# Side-chain requirements for a minibinder against a streptococcal GNAT acetyltransferase

The surface that the binder covers on its target, a GNAT-family acetyltransferase from Streptococcus, is mostly helical. Alanines and leucines lie among charged side chains, and a neighbouring loop runs into the start of another helix. The binder, a 66-residue minibinder, lays five β-strands across this patch.

Target sequence: MLDIRQLQLNDALAFERFQASLLAEAKNNPFVEPFVTTITSFTQFLERSKQCELSVGNSAWSIFSSYYAFIDGEIVGKLQCFWQSDKADIKRIGNIGYITLASHRRQGIAEKMLSFALERFKERGHQKVLVTVPENNLPSRSLLEKIGGQLEGIVRETYRGQDIQLARYWIDLE

Starting binder sequence: MKIKKTIKTEKNGNITIIFLEFKITKDIIILIIIYLDENGKVTNIKIIIFDKNEIVEDIDIKIKKQ

The predicted pose of the binder on its target:
Amino acid sequence: MLDIRQLQLNDALAFERFQASLLAEAKNNPFVEPFVTTITSFTQFLERSKQCELSVGNSAWSIFSSYYAFIDGEIVGKLQCFWQSDKADIKRIGNIGYITLASHRRQGIAEKMLSFALERFKERGHQKVLVTVPENNLPSRSLLEKIGGQLEGIVRETYRGQDIQLARYWIDLE
Amino acid sequence: MKIKKTIKTEKNGNITIIFLEFKITKDIIILIIIYLDENGKVTNIKIIIFDKNEIVEDIDIKIKKQ
């Protein structure tokens, strides 16, 4: 039913529909805009996604994997896992980013994506992960607390030229 | 030869999206995405043409009224 996996070549149409739905929501929801992705070649995008699991060009960034949640061949969510906790950008913004489509209202998809991510970090030998969310993103904060996240604090960070207040949650994997 | 057509409508807050998918051949697919505002007015149209899962055309037409 719900399948969380990486993109394959035959997912191009589903990907473009997903991005169109995100773009529409981003006009009314600022939490969505960072997940909107514009591409010109799906094959090159897939190749770049695989490259990012092995190396990235910026030493402050982590290698990462992108996963997508599928229901009946449609993409309904996106999950990013940043594997290198010691990188400067990861220490600031965290190991995990996720989003679900508004059309698939709070049906537990985000919780399932987070659980999937935590298992992948555990498999890689991580002891804990950092997840940050905007202070005023109350649904995401409630979810993180429900799954055992411990609030470290709220810090001001600069993101895309704007100051935002980030709530920092640590999740202990052991 | 029949062209298979799929139409999907999605509402997202004040914005409506209409997805039109035309399967021209097994390899050639045209996806048209129409965005409408709260008043039902078209704000932009995206046309994406696929050949065997590659994007071969990607056109974004912005509609400006006054």

All structures and binding outcomes described here are computed, and none has been tested by experiment. Each design adds substitutions to the baseline, meaning the best design up to that point.

1. The first design combines K8R, I15M, F19V and N53D. In the starting binder, K8 forms a salt bridge with target E74 near the like-charged R17, I15 rests on target A24 and K27, F19 covers target R17 and A20, and N53 meets target L9. Predicted binding is greatly weakened relative to the baseline. The variant cannot be placed reliably on the target; losing the broad ring of F19 may contribute, but the four effects cannot be separated.

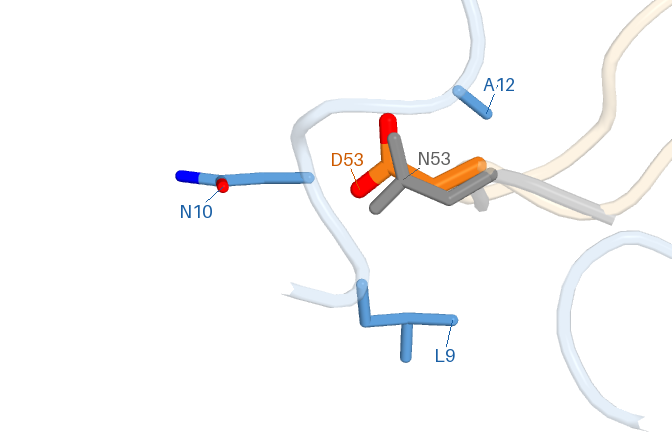
Binder substitution N53D near target L9, N10 and A12, with the old side chain in gray, the new one in orange and target residues in blue. Throughout, dashed lines are the polar contacts of just the one model drawn; the text goes by what most predictions agree on, which may be fewer bonds.

2. Binder I15 lies against target A24 and K27, E21 touches target L13 and pairs with R17, N44 grazes target K27, and E54 hydrogen-bonds to target T43. If I15L, E21T, N44W and E54Q are introduced, the predicted verdict is severe impairment. No dependable binding mode emerges. The removal of two carboxylates with polar partners is one plausible cause.

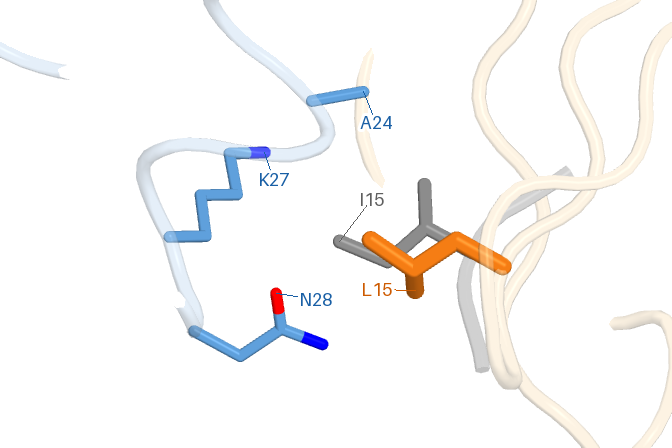
Binder substitution I15L beside target A24, K27 and N28.

3. L31A shortens a leucine on the binder's third strand that only brushes target L13, E16 and R17. This variant shows a large loss of predicted affinity, and its position on the target becomes uncertain. Such light contacts do not explain the result, although the leucine may fill space between neighbouring interface side chains and support them.

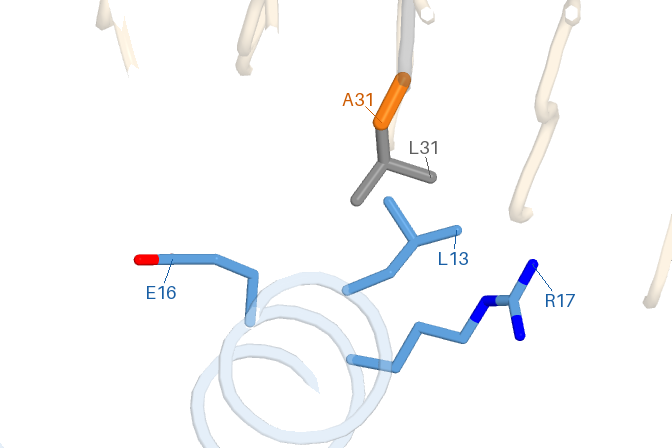
L31A laid onto the baseline's pose, with target L13, E16 and R17.

4. The next design carries E10D, I17M, L31D and E54R. Binder E10 and E54 hydrogen-bond to target S21 and T43 respectively, I17 sits on target A24, and L31 skims target L13, E16 and R17. For binding, the set is predicted to be very harmful. No convincing complex forms in the model. An aspartate near target E16 and a charge reversal at binder position 54 are both possible liabilities.

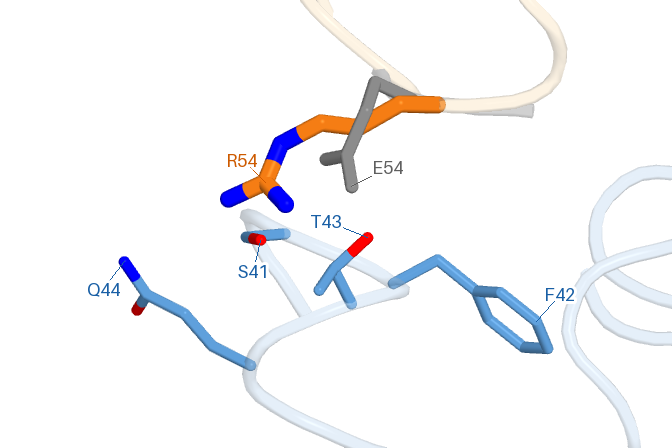
E54R laid onto the baseline's pose, with target S41, F42, T43 and Q44.

5. On the binder's first strand, N12 hydrogen-bonds to the backbone of target S21 and leans on E25. If the binder takes on N12V, its engagement is expected to be enhanced. Valine gives up the hydrogen bond but contacts both target A24 and E25. Its branched, nonpolar side chain probably suits both the strand and the alanine methyl group opposite. N12V is carried forward.

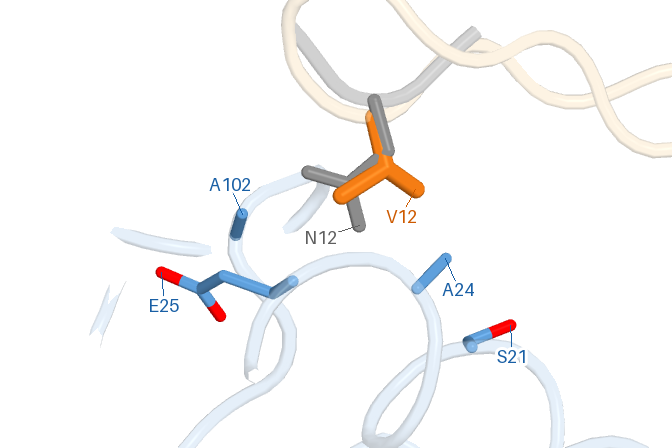
Binder substitution N12V with target S21, A24, E25 and A102.

6. E10L and Y35S replace the binder's hydrogen-bond partner for target S21 and a tyrosine that now lies only loosely against target A20, L23 and A24. Computed binding is much weaker than for the baseline. With no trustworthy arrangement to inspect, either the lost hydrogen bond or the lost ring could be responsible.

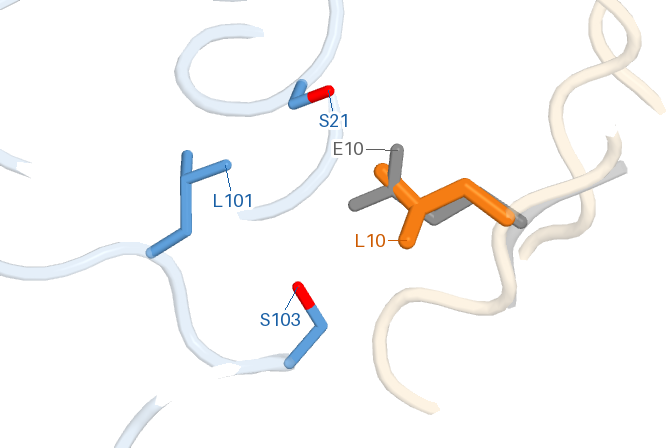
Binder substitution E10L with target S21, L101 and S103.

7. Binder E10 bonds to target S21, V12 contacts target A24 and E25, L31 lightly meets target L13, E16 and R17, and I55 rests on target I39 and T40. If E10Y, V12A, L31I and I55L are introduced, the computed verdict is a large impairment. The binder finds no well-defined placement, and the damage cannot be assigned to any one position.

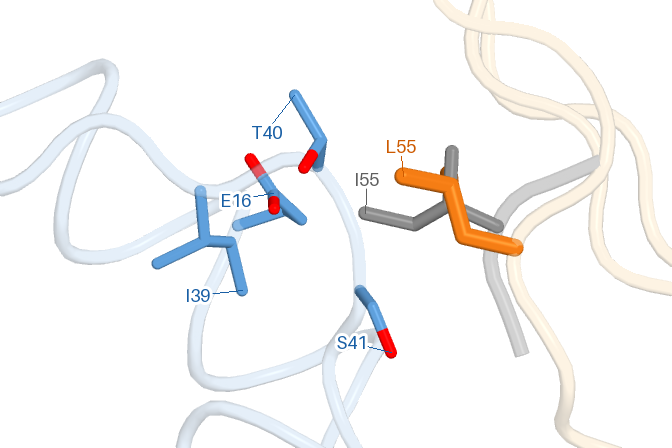
I55L laid onto the baseline's pose, with target E16, I39, T40 and S41.

8. F50Y adds a hydroxyl to a ring on the binder's fourth strand that covers target A12, L13 and E16. The variant shows a loss of predicted affinity. Tyrosine keeps target A12 and L13 but leaves E16, which instead contacts binder L31 and forms a salt bridge with binder K46. In this baseline, the new contacts apparently do not make up for the altered fit of the ring.

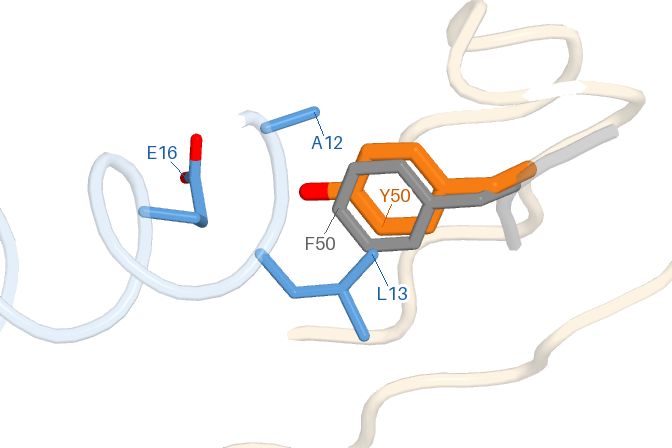
Binder substitution F50Y with target A12, L13 and E16.

9. K8S, I15T, N53Q and E54Q are made together. Binder K8 just reaches target E74, I15 contacts target A24 and K27, and N53 meets target L9, while E54 hydrogen-bonds to target S41 and T43 and to the backbone of F42 and T43. For modelled binding, the combination is strongly detrimental. Binder S8 bonds to target R17, Q53 adds target N10 and I55 gains target E16, but T15 retains only target A24 and Q54 only target T43. The reduced hydrogen bonding at position 54 is a likely contributor, though it is not isolated here.

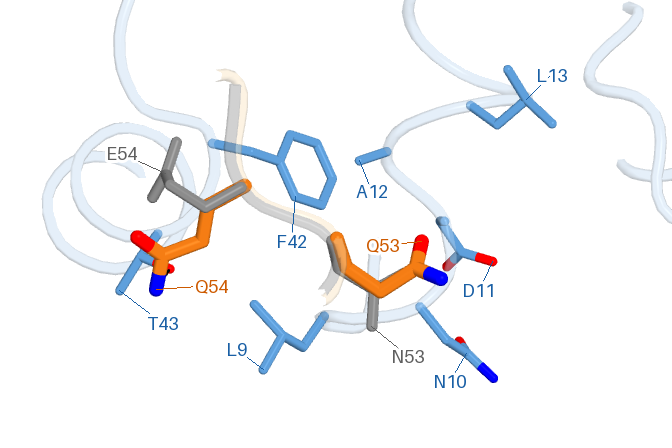
Binder substitutions E54Q and N53Q with target L9, N10, D11, A12, L13, F42 and T43.

10. Binder N14 and N44 have no persistent partner on the target, I15 lies on target A24 and K27, and Y35 grazes target A20, L23 and A24. If the binder takes on N14D, I15T, Y35F and N44L, its engagement is predicted to be enhanced. F35 settles against target A20, L23 and A24, L44 brushes target L23, T15 keeps target A24, and D14 stays free. Closer nonpolar packing on the helix may explain the gain, although no substitution can be credited alone. All four enter the baseline.

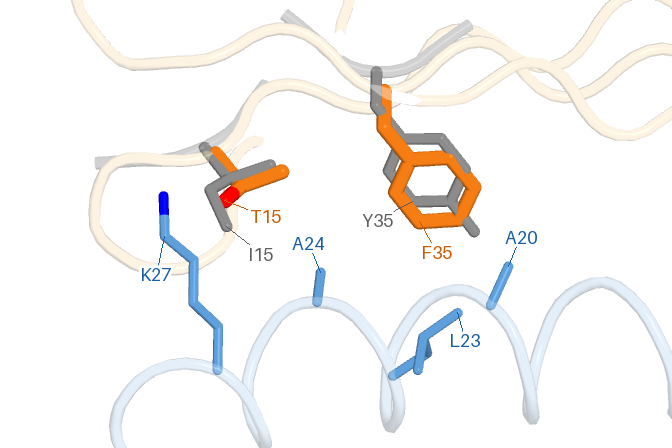
Binder substitutions Y35F and I15T with target A20, L23, A24 and K27.

11. I55L moves the branch point of a side chain on the binder's fifth strand that lies against target I39 and T40. Predicted binding is weakened relative to the baseline. Leucine holds target I39 but loses T40. Because the two isomers are similarly hydrophobic, shape or isoleucine's preference for strands probably makes the difference.

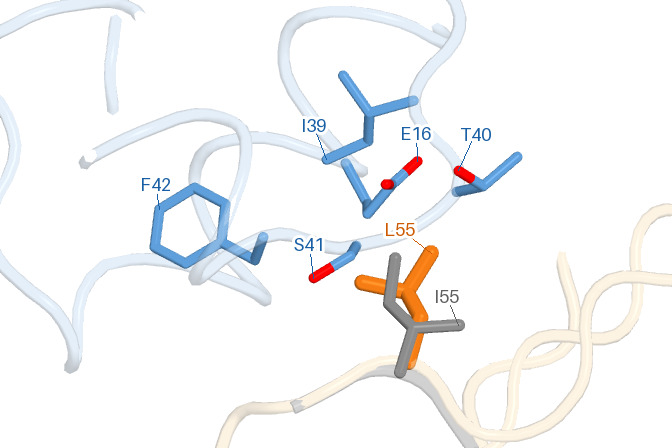
Binder substitution I55L with target E16, I39, T40, S41 and F42.

12. Binder E54 nestles against target S41 and T43, hydrogen-bonding to both and to the backbone of F42 and T43. If E54M is introduced, the predicted verdict is major impairment. Methionine scarcely reaches target T43. Binder F50, N53 and I55 also lose target E16, L9 and I39 respectively, and binder D58 comes close to the like-charged target E16. A carboxylate suits the hydroxyls and exposed backbone amides at the start of a helix, so the glutamate seems to anchor this whole end of the interface.

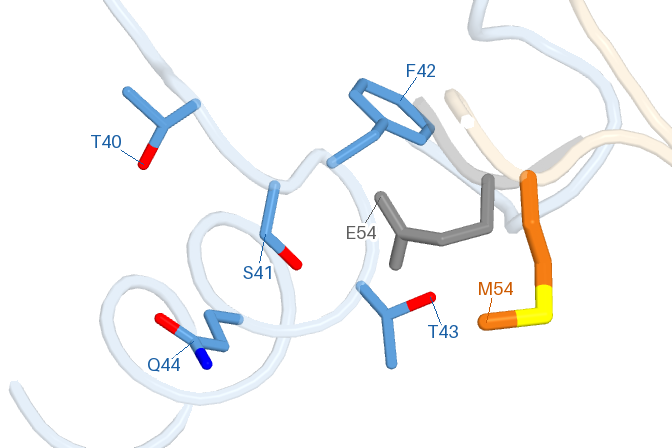
Binder substitution E54M with target T40, S41, F42, T43 and Q44.

13. F50Y is now paired with D58S. Binder F50 covers target A12, L13 and E16, while D58 makes marginal contact with target I39. The variant shows a gain in predicted affinity, and both substitutions are kept. Y50 contacts only target A12 and L13, and S58 has no lasting partner, so the contacts do not explain the gain. Removing negative charge from the vicinity of target E16 may help, but D58S is not tested alone and the baseline has changed since design 8.

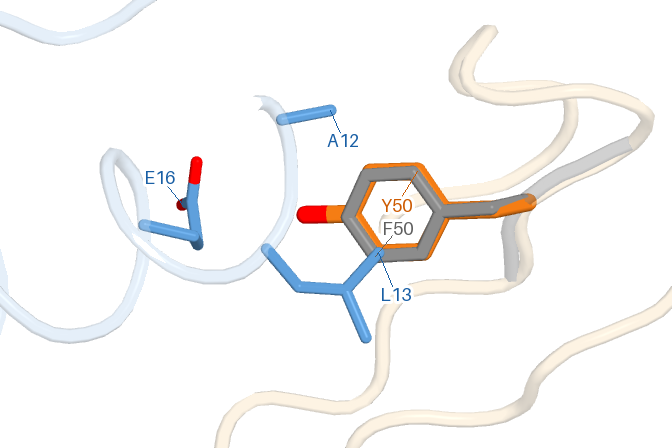
Binder substitution F50Y beside target A12, L13 and E16.

14. This design contains F35Y, L44V, Y50D and E54I. Binder F35 covers target A20, L23 and A24, L44 skims target L23, Y50 lies on target A12 and L13, and E54 bonds to target S41 through T43. For binding, these changes are predicted to be highly damaging. Y35 loses target A24, V44 disengages, D50 keeps only target L13, and I54 hardly meets target T43. Elsewhere, binder K8 loses its salt bridge to target E74, while binder K46 gains one to target E16. The missing glutamate is a likely factor given design 12, and replacing a ring with an acid near target E16 may add to the cost.

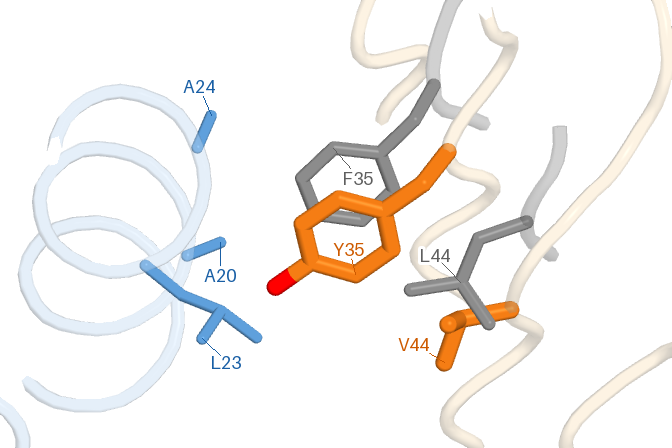
Binder substitutions F35Y and L44V with target A20, L23 and A24.

15. Binder I18 makes no regular target contact, I29 touches target L13, E38 grazes target K27, and Y50 rests on target A12 and L13. If the binder takes on I18V, I29T, E38K and Y50F, its predicted engagement is roughly preserved, and the baseline stands. T29 still meets target L13, V18 and K38 lack stable partners, and F50 regains target E16, while E54 loses its packing against target T43. Either ring seems acceptable at position 50 here, although opposing effects could be cancelling.

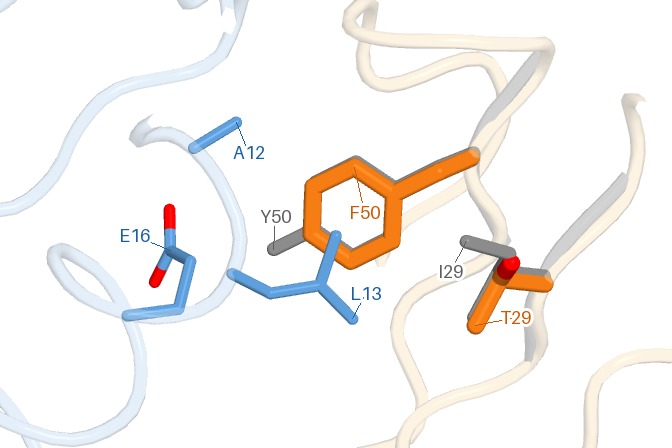
Binder substitutions Y50F and I29T with target A12, L13 and E16.

16. F35L replaces the binder's ring over target A20, L23 and A24 with a smaller aliphatic group. Modelled binding is weakened relative to the baseline. Leucine makes no sustained contact with the target, although binder I17 picks up target S21. Hydrophobicity alone appears insufficient, probably because a side chain must extend far enough to meet the short alanines.

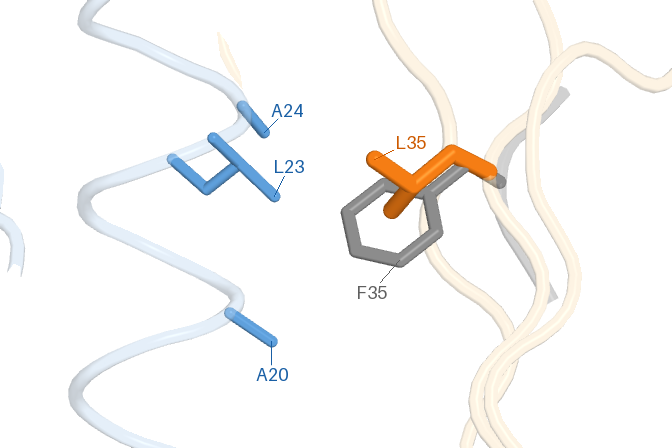
Binder substitution F35L with target A20, L23 and A24.

17. Binder K8 pairs with target E74 close to R17, E10 bonds to target S21, N53 touches target L9, and E54 holds target S41 through T43. If K8H, E10T, N53L and E54T are introduced, the computed verdict is severe impairment. H8 hydrogen-bonds to target R17 and E74, and L53 adds packing and a backbone hydrogen bond with target F42. However, T10 only brushes target S21, T54 retains only target S41, binder I17 loses target A24, and binder F35 loses target A20 and L23. The new contacts apparently cannot offset a shortened anchor and looser packing along the helix.

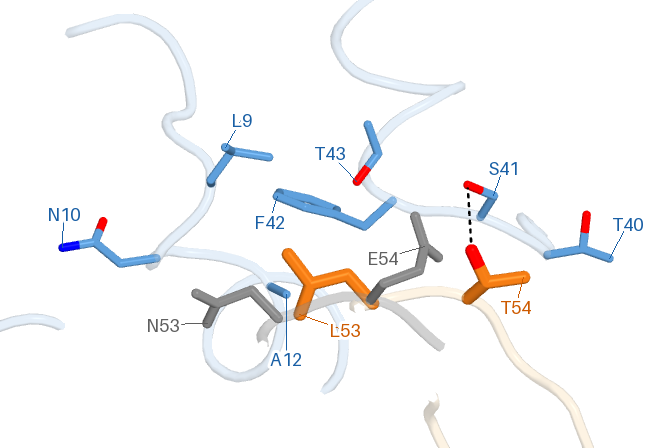
Binder substitutions N53L and E54T with target L9, N10, A12, T40, S41, F42 and T43.

The best design overall is design 13, which carries N12V, N14D, I15T, Y35F, N44L, F50Y and D58S. Its interface is modelled with confidence, and its predicted binding is far better than that of the starting binder.

Final binder sequence: MKIKKTIKTEKVGDTTIIFLEFKITKDIIILIIIFLDENGKVTLIKIIIYDKNEIVESIDIKIKKQ

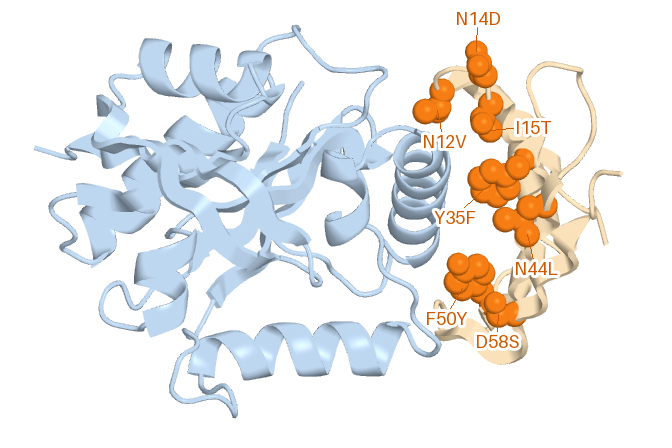
The whole final complex, with the target in pale blue, the binder in pale orange and side chains that differ from the start as orange spheres.

The predictions favor a binder that combines a polar anchor with well-fitted nonpolar packing. The anchor is glutamate at binder position 54, which hydrogen-bonds to target S41, F42 and T43; every design that replaces it fares far worse, including the one that changes nothing else. Beside it, isoleucine at position 55 fits target I39 and T40 better than leucine does.

Along the target helix, the predictions favor valine at binder position 12 against target A24 and E25, phenylalanine at 35 over target A20, L23 and A24, and retention of leucine at 31 despite its light contacts. An aromatic ring at binder position 50 covers target A12 and L13, with the choice of phenylalanine or tyrosine depending on the surrounding sequence. Binder K8, E10, F19 and E21 keep their contacts with target E74, S21, A20 and R17 respectively, although none is tested alone. The changes to avoid, on this computed evidence, are removing the carboxylate at 54, shrinking the side chains at 31 or 35, and giving up these established contacts for new ones elsewhere.